SufC from Ignicoccus is the ATPase of the Suf system, which assembles iron-sulfur clusters. The site considered here is a helical surface with adjoining loops, where a tryptophan and a leucine lie among many charged side chains.

Target sequence: MRELQGLEVVDLWVSVGNKTILKGVNLKLPRGEFHALVGPNGAGKSTLAMTLAGYPGYKVVKGDILLDGESIKDLPPEERAKKGLAVLLQHPPELEGIRVAELLERLKGLYGCKDSVEDLLRRVGLPSDMAFRYVNVGFSGGERKRFDLARVIAMRPKIVVMDEPDSGVDVESIKRIADGIKWLLSQNAGVLVITHYRNILKYVKPHLVHVMIDGRIVKSGGPEILEVIEEKGFAGVVA

Starting nanobody sequence: QVQLQESGGGLVQPGGSLRLSCAASGTIISLSFMGWYRQAPGKERELVASIDSEGYTMYAESVEGRFTISRDNVKNTLYLQMNSLKPEDTAMYYCRDFDTNSWGQGTQVTVSS

Predicted complex (target, then binder):
Amino acid sequence: MRELQGLEVVDLWVSVGNKTILKGVNLKLPRGEFHALVGPNGAGKSTLAMTLAGYPGYKVVKGDILLDGESIKDLPPEERAKKGLAVLLQHPPELEGIRVAELLERLKGLYGCKDSVEDLLRRVGLPSDMAFRYVNVGFSGGERKRFDLARVIAMRPKIVVMDEPDSGVDVESIKRIADGIKWLLSQNAGVLVITHYRNILKYVKPHLVHVMIDGRIVKSGGPEILEVIEEKGFAGVVA
Amino acid sequence: QVQLQESGGGLVQPGGSLRLSCAASGTIISLSFMGWYRQAPGKERELVASIDSEGYTMYAESVEGRFTISRDNVKNTLYLQMNSLKPEDTAMYYCRDFDTNSWGQGTQVTVSS
């Protein structure tokens, strides 16, 4: 049996406090593929993102998380990033007191990225003069999300998980985030987008769509699932 | 429905040239992120060149300076001009539209003396 080149979530059960939120999640994301994870609010999508990121408070009670066949479920976030798993959270931590160029140069150095700061900004549609601004100072919500993606690109990830990258931002920002996804795919990264509104999927078509309801993936298939959801809601998929 | 059809492959001696074409229907190449991939026997498919919707190009190190990606918006066709071909360039070549996740059927390039 060949090991998957990419991310594999194996029978994953996750508790937050005393409440079980993920109830046997199975998902395979090969490198070079773009998958979408959709579902109603409260389905467990963000719990999956936080668990993949390795944040405390998300207890894996059963199952495993494999990156290129190697278990990472017990690793802290920074070690998962070193192994090639980057997670872009819906509400990323604030950074202060550092210039855009300084942060990106540090990340490039740490991860061996050869793209220039200008190239990194261009991949997400940010102007080159942003290099001289302080991180998050005066950024719109869309600029913040695009900058967060530029940081992830600089990490040279094997797998990128994006939690609601299209939430609360304008259409131009959504298009530019989609550009970043296409760039990542061209670099043979696997990409998982968790999205409630599905707006970004209009600009880049996923290989597979996974539907999560009540802590389980109940359906996986091609992008035609999105049309069913649009017309009949999530109930239309559970047949 | 997106359809991509490659052509222009063949047998060529080392040092020779070929131009691959990818004719598209159901998508507009000038508005898409497009790429050429290749797959040699027993190897994984690899990106050779890409061109984004704004015309910015990227090349694999192994082909830089020898291959040129371009497109003809009137014919809705993507091209790969391959010069100074080497035996290591022998592979099945595919075009890809990243916007729609669409692939062509491939065209064989064989470089041998």

Residues are numbered sequentially along each chain. All structures and effects on binding described here are computed predictions, and none has been measured.

The starting nanobody lays Phe33, Leu47, Met58 and Phe98 against the target helix that carries Lys182, Trp183, Leu185 and Ser186. Its CDR2 also reaches target Arg122 and Arg176, while CDR3 runs alongside target Lys205 and His207. Each design is made from, and compared with, the best one so far, called the parent.

The first design changes aspartate 99 to asparagine in CDR3. The aspartate forms a salt bridge with target Lys182, and its backbone hydrogen-bonds to that of target Lys205. Predicted affinity is about the same, and the parent stays. Asn99 keeps the backbone bond and hydrogen-bonds to Lys182, so a neutral polar partner appears to serve this lysine as well as a charged one.

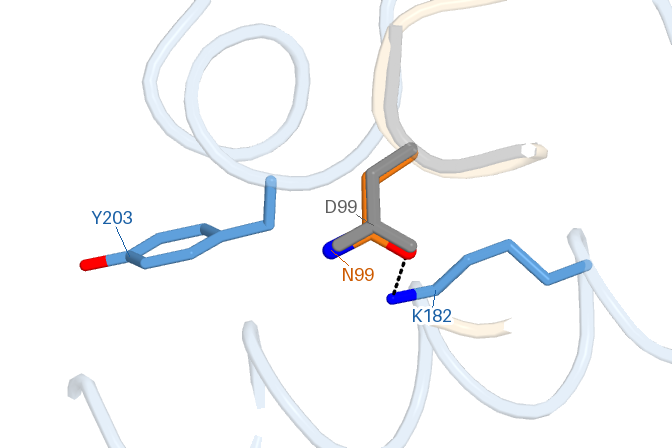
Aspartate 99 to asparagine beside target Lys182 and Tyr203, with the old side chain gray, the new one orange and target residues blue. Each close-up shows one of several predicted models, with close polar atoms joined by dashes; only those that persist from model to model count as bonds in the text.

The next design combines tyrosine 56 to alanine in CDR2 with aspartate 99 to glycine and asparagine 101 to glutamine in CDR3. In the parent, these residues meet target Arg122, Lys182 and His207, respectively. The result is a poorer predicted binder and is set aside. Its pose shifts, Ala56 hardly reaches Arg122, and Gly99 retains only the backbone bond. Gln101 still lies against His207 but hydrogen-bonds to the target's Lys205 backbone instead. Lost side-chain contact is a plausible cause, though no single mutation can be blamed.

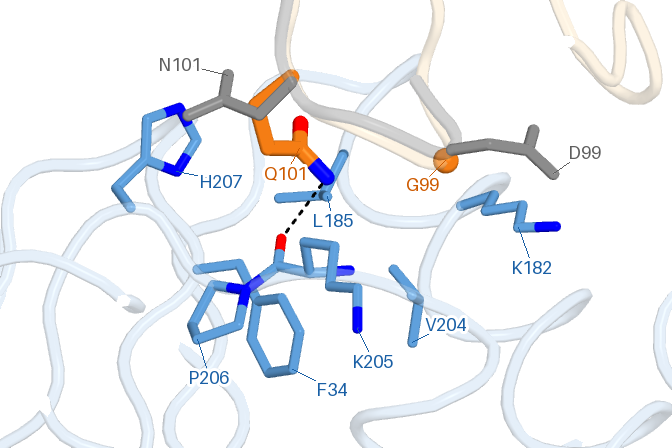
Aspartate 99 to glycine and asparagine 101 to glutamine, near target Lys182, Lys205 and His207.

Mutating tyrosine 56 to methionine replaces the ring that rests on target Arg122. Predicted affinity hardly moves, so tyrosine is retained. Met56 touches target Asp119, Arg122 and Arg123, and binder Ser53 gains a hydrogen bond to target Asp179. A long, flexible side chain can apparently stand in for the ring.

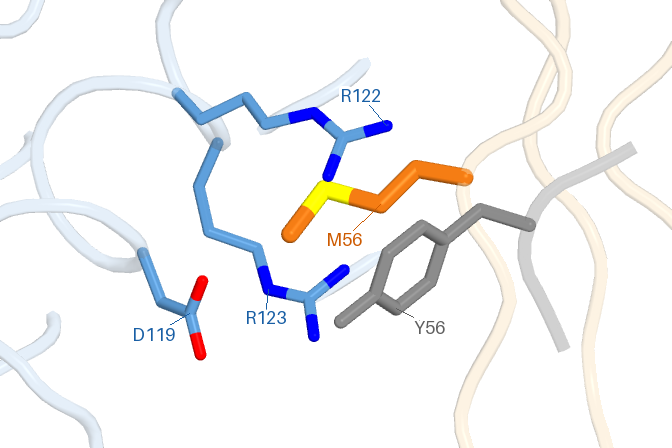
Tyrosine 56 to methionine, with target Asp119, Arg122 and Arg123.

In CDR3, phenylalanine 98 to tyrosine adds a hydroxyl to a ring seated against target Lys182, Leu185 and Ser186. Predicted affinity decreases, and the mutation is dropped. Tyr98 touches the same residues, so the contacts alone do not explain the loss. Partly burying a hydroxyl without a good partner may be the cost.

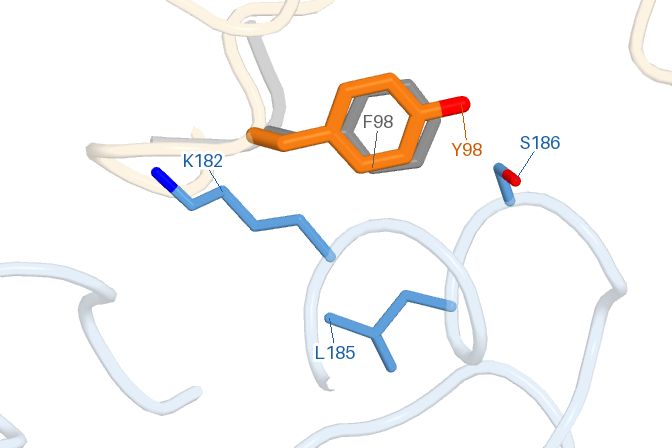
Phenylalanine 98 to tyrosine, with target Lys182, Leu185 and Ser186.

Nearby, arginine 96 to phenylalanine replaces a CDR3 residue that only grazes target Gly32, Leu185 and His207. This design is predicted to bind more weakly, and arginine stays. Phe96 finds no lasting contact with the target, although binder Glu61 gains a salt bridge to target Lys114. The arginine may help shape CDR3, or its light contacts may matter more than they appear to.

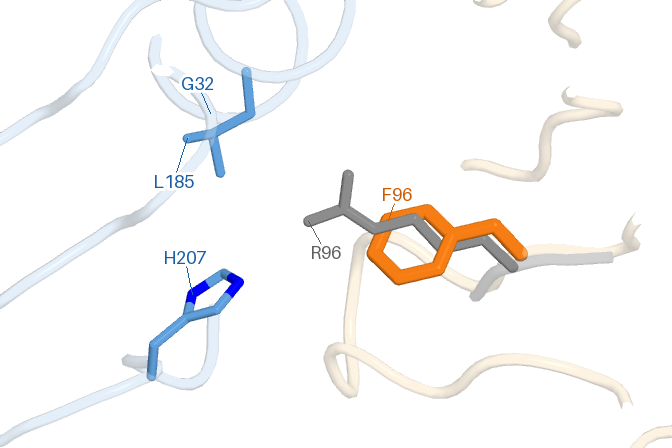
Arginine 96 to phenylalanine, with target Gly32, Leu185 and His207.

Another design joins phenylalanine 33 to leucine in CDR1 with tyrosine 56 to aspartate and methionine 58 to valine in CDR2. Phe33 lies against target Lys182, Trp183 and Ser186, while Tyr56 meets target Arg122 and Met58 shares Trp183. Predicted affinity is far lower, and the parent stands. The complex cannot be modelled reliably, so the new contacts are unknown. Shrinking three side chains together probably removes too much packing surface.

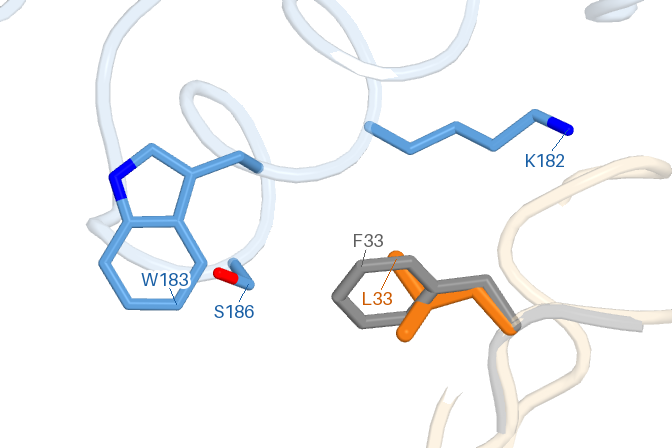
Phenylalanine 33 to leucine, laid onto the parent's pose beside target Lys182, Trp183 and Ser186.

Methionine 58 to asparagine puts a shorter, polar side chain where methionine leans on target Trp183. Predicted affinity increases, and this design becomes the parent. Asn58 still contacts the tryptophan, and the salt bridge from binder Glu61 to target Lys114 appears again. A compact amide may suit the polar surroundings of Trp183 better than methionine does.

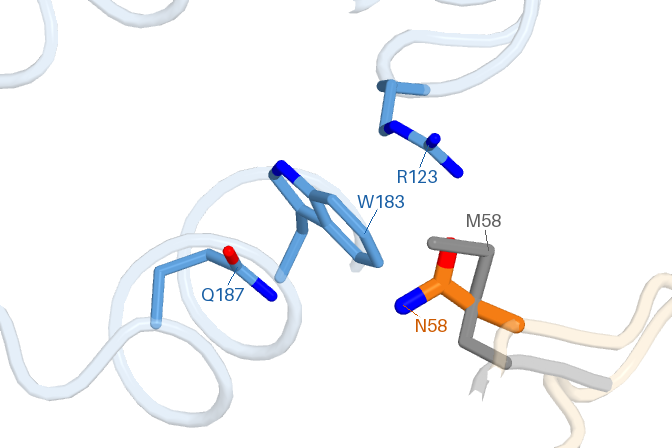
Methionine 58 to asparagine, with target Arg123, Trp183 and Gln187.

On this parent, phenylalanine 33 to arginine replaces the CDR1 ring that covers target Lys182, Trp183 and Ser186. The design is a far poorer predicted binder and is discarded. No dependable binding geometry emerges. The likely explanation is that arginine gives up aromatic packing while bringing a positive charge close to Lys182.

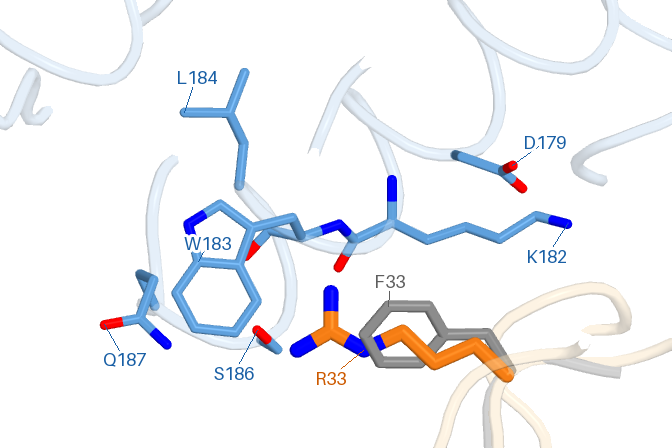
Phenylalanine 33 to arginine, laid onto the parent's pose near target Asp179, Lys182, Trp183 and Ser186.

Tyrosine 56 to phenylalanine removes only the hydroxyl from the ring on target Arg122. Predicted affinity is essentially unchanged, and the parent is kept. Phe56 rests on the same arginine, suggesting that the hydroxyl is dispensable. The salt bridge between binder Glu61 and target Lys114 disappears, so it too probably contributes little.

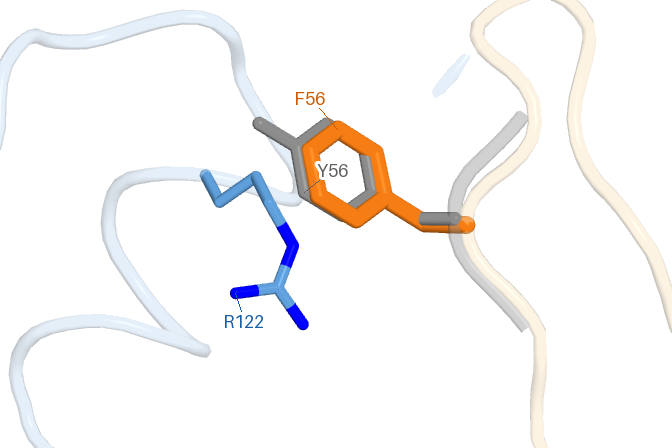
Tyrosine 56 to phenylalanine, with target Arg122.

Threonine 100 to asparagine alters a CDR3 residue that merely brushes target Lys205. The design is predicted to bind more tightly and becomes the parent, now carrying Asn58 and Asn100. The new residue touches Lys205 just as lightly, so direct contacts do not account for the gain. An effect on the loop's preferred shape is one possibility.

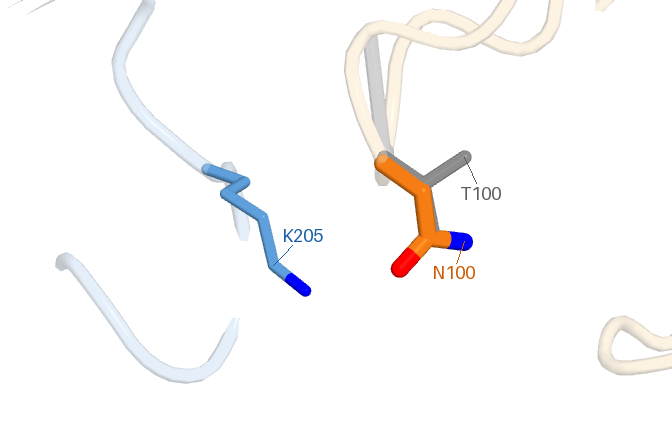
Threonine 100 to asparagine, with target Lys205.

Three mutations then come together: isoleucine 29 to valine in CDR1, glutamate 54 to aspartate in CDR2 and asparagine 100 to arginine in CDR3. Ile29 has no consistent target contact, Glu54 forms a salt bridge with target Arg176, and Asn100 skims target Lys205. Predicted affinity is higher, and all three pass into the new parent. Val29 remains off the interface, Asp54 keeps the salt bridge, and Arg100 still only skims the lysine. Binder Ser53 gains a hydrogen bond to target Asp179, while binder Phe33 loses touch with target Ser186. The shorter acid may draw CDR2 closer to the helix, but the credit cannot be assigned to any one mutation.

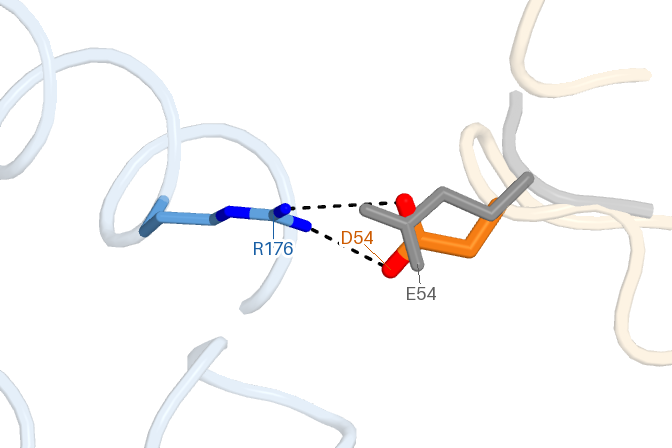
Glutamate 54 to aspartate, with target Arg176.

Tyrosine 56 to isoleucine exchanges the ring on target Arg122 for a branched aliphatic group. Predicted affinity decreases, so Tyr56 remains. Ile56 still contacts the arginine, leaving no obvious lost interaction. Since methionine and phenylalanine are tolerated in earlier parents, a shorter side chain that branches next to the backbone may lie less well along the arginine.

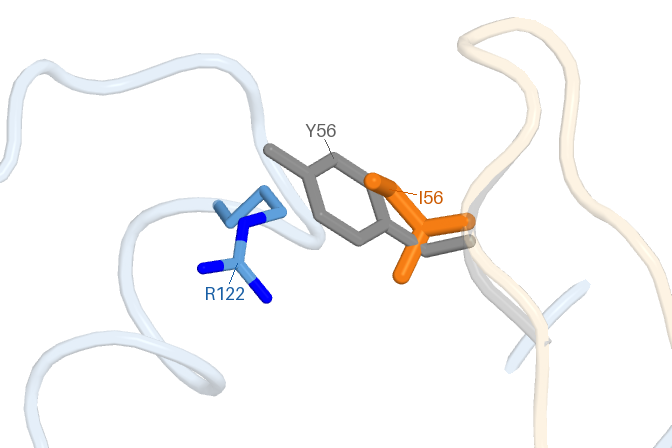
Tyrosine 56 to isoleucine, with target Arg122.

Asparagine 58 to aspartate places a negative charge at the CDR2 position that touches target Trp183. The design is about as good a predicted binder as the parent, which keeps its asparagine. Asp58 holds the tryptophan contact and adds a salt bridge to target Arg123. The cost of stripping water from the carboxylate may cancel what the new pairing offers.

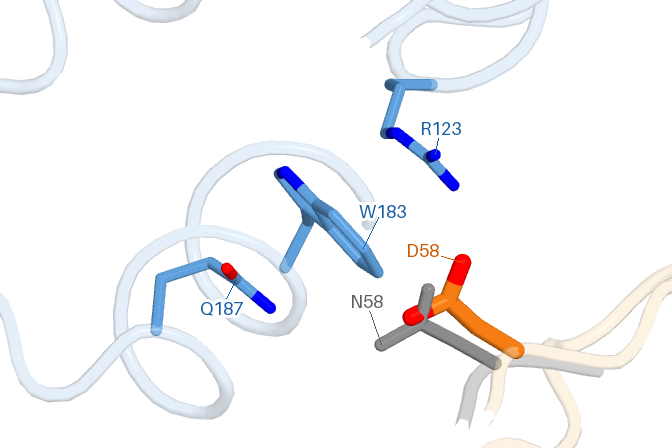
Asparagine 58 to aspartate, with target Arg123, Trp183 and Gln187.

Phenylalanine 98 to serine removes the CDR3 ring from its seat on target Lys182, Leu185 and Ser186. This design is predicted to bind far more weakly and is not kept. Ser98 reaches only Lys182. Together with the tyrosine result, this suggests that the patch needs a side chain that is both large and nonpolar.

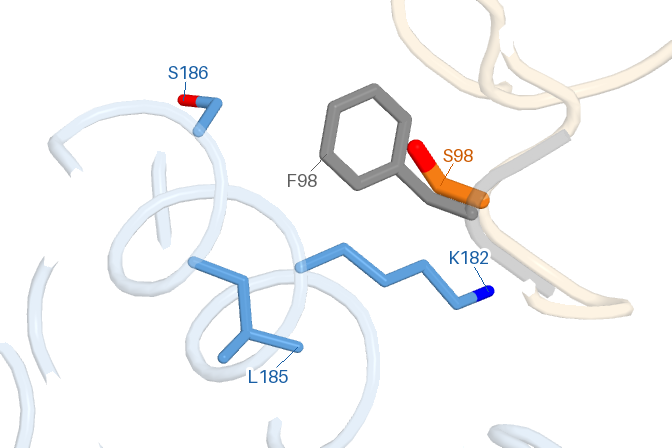
Phenylalanine 98 to serine, with target Lys182, Leu185 and Ser186.

The best design overall differs from the start by isoleucine 29 to valine, glutamate 54 to aspartate, methionine 58 to asparagine and threonine 100 to arginine. It is a far better predicted binder than the starting nanobody, and its interface is modelled with confidence.

Final sequence: QVQLQESGGGLVQPGGSLRLSCAASGTIVSLSFMGWYRQAPGKERELVASIDSDGYTNYAESVEGRFTISRDNVKNTLYLQMNSLKPEDTAMYYCRDFDRNSWGQGTQVTVSS

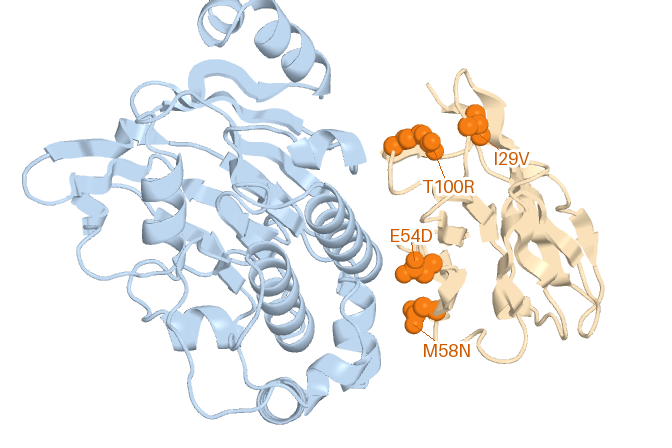
The final complex, with the target pale blue, the binder pale orange and the side chains that differ from the start as orange spheres.

For this target, the predictions favor phenylalanines at binder positions 33 and 98, covering the target helix from Lys182 to Ser186, with framework Leu47 alongside. Binder position 58 does best with a compact polar residue, asparagine or aspartate, against target Trp183. Position 56 suits an aromatic ring or methionine along target Arg122.

Around this core, the favored design pairs binder Asp54 with target Arg176, binder Ser53 with target Asp179, and binder Asn101 with target His207. Aspartate or asparagine at binder position 99 engages target Lys182 while its backbone bonds to target Lys205. The predictions also favor keeping binder Arg96 and replacing Thr100 with asparagine, or with arginine in the company of Val29 and Asp54, although positions 96 and 100 make little direct contact.

They argue against arginine at binder position 33, tyrosine or serine at 98, isoleucine at 56, phenylalanine at 96, and shrinking several contact residues at once. An extra salt bridge does not by itself promise higher predicted affinity, so preserving the aromatic packing on the helix comes first.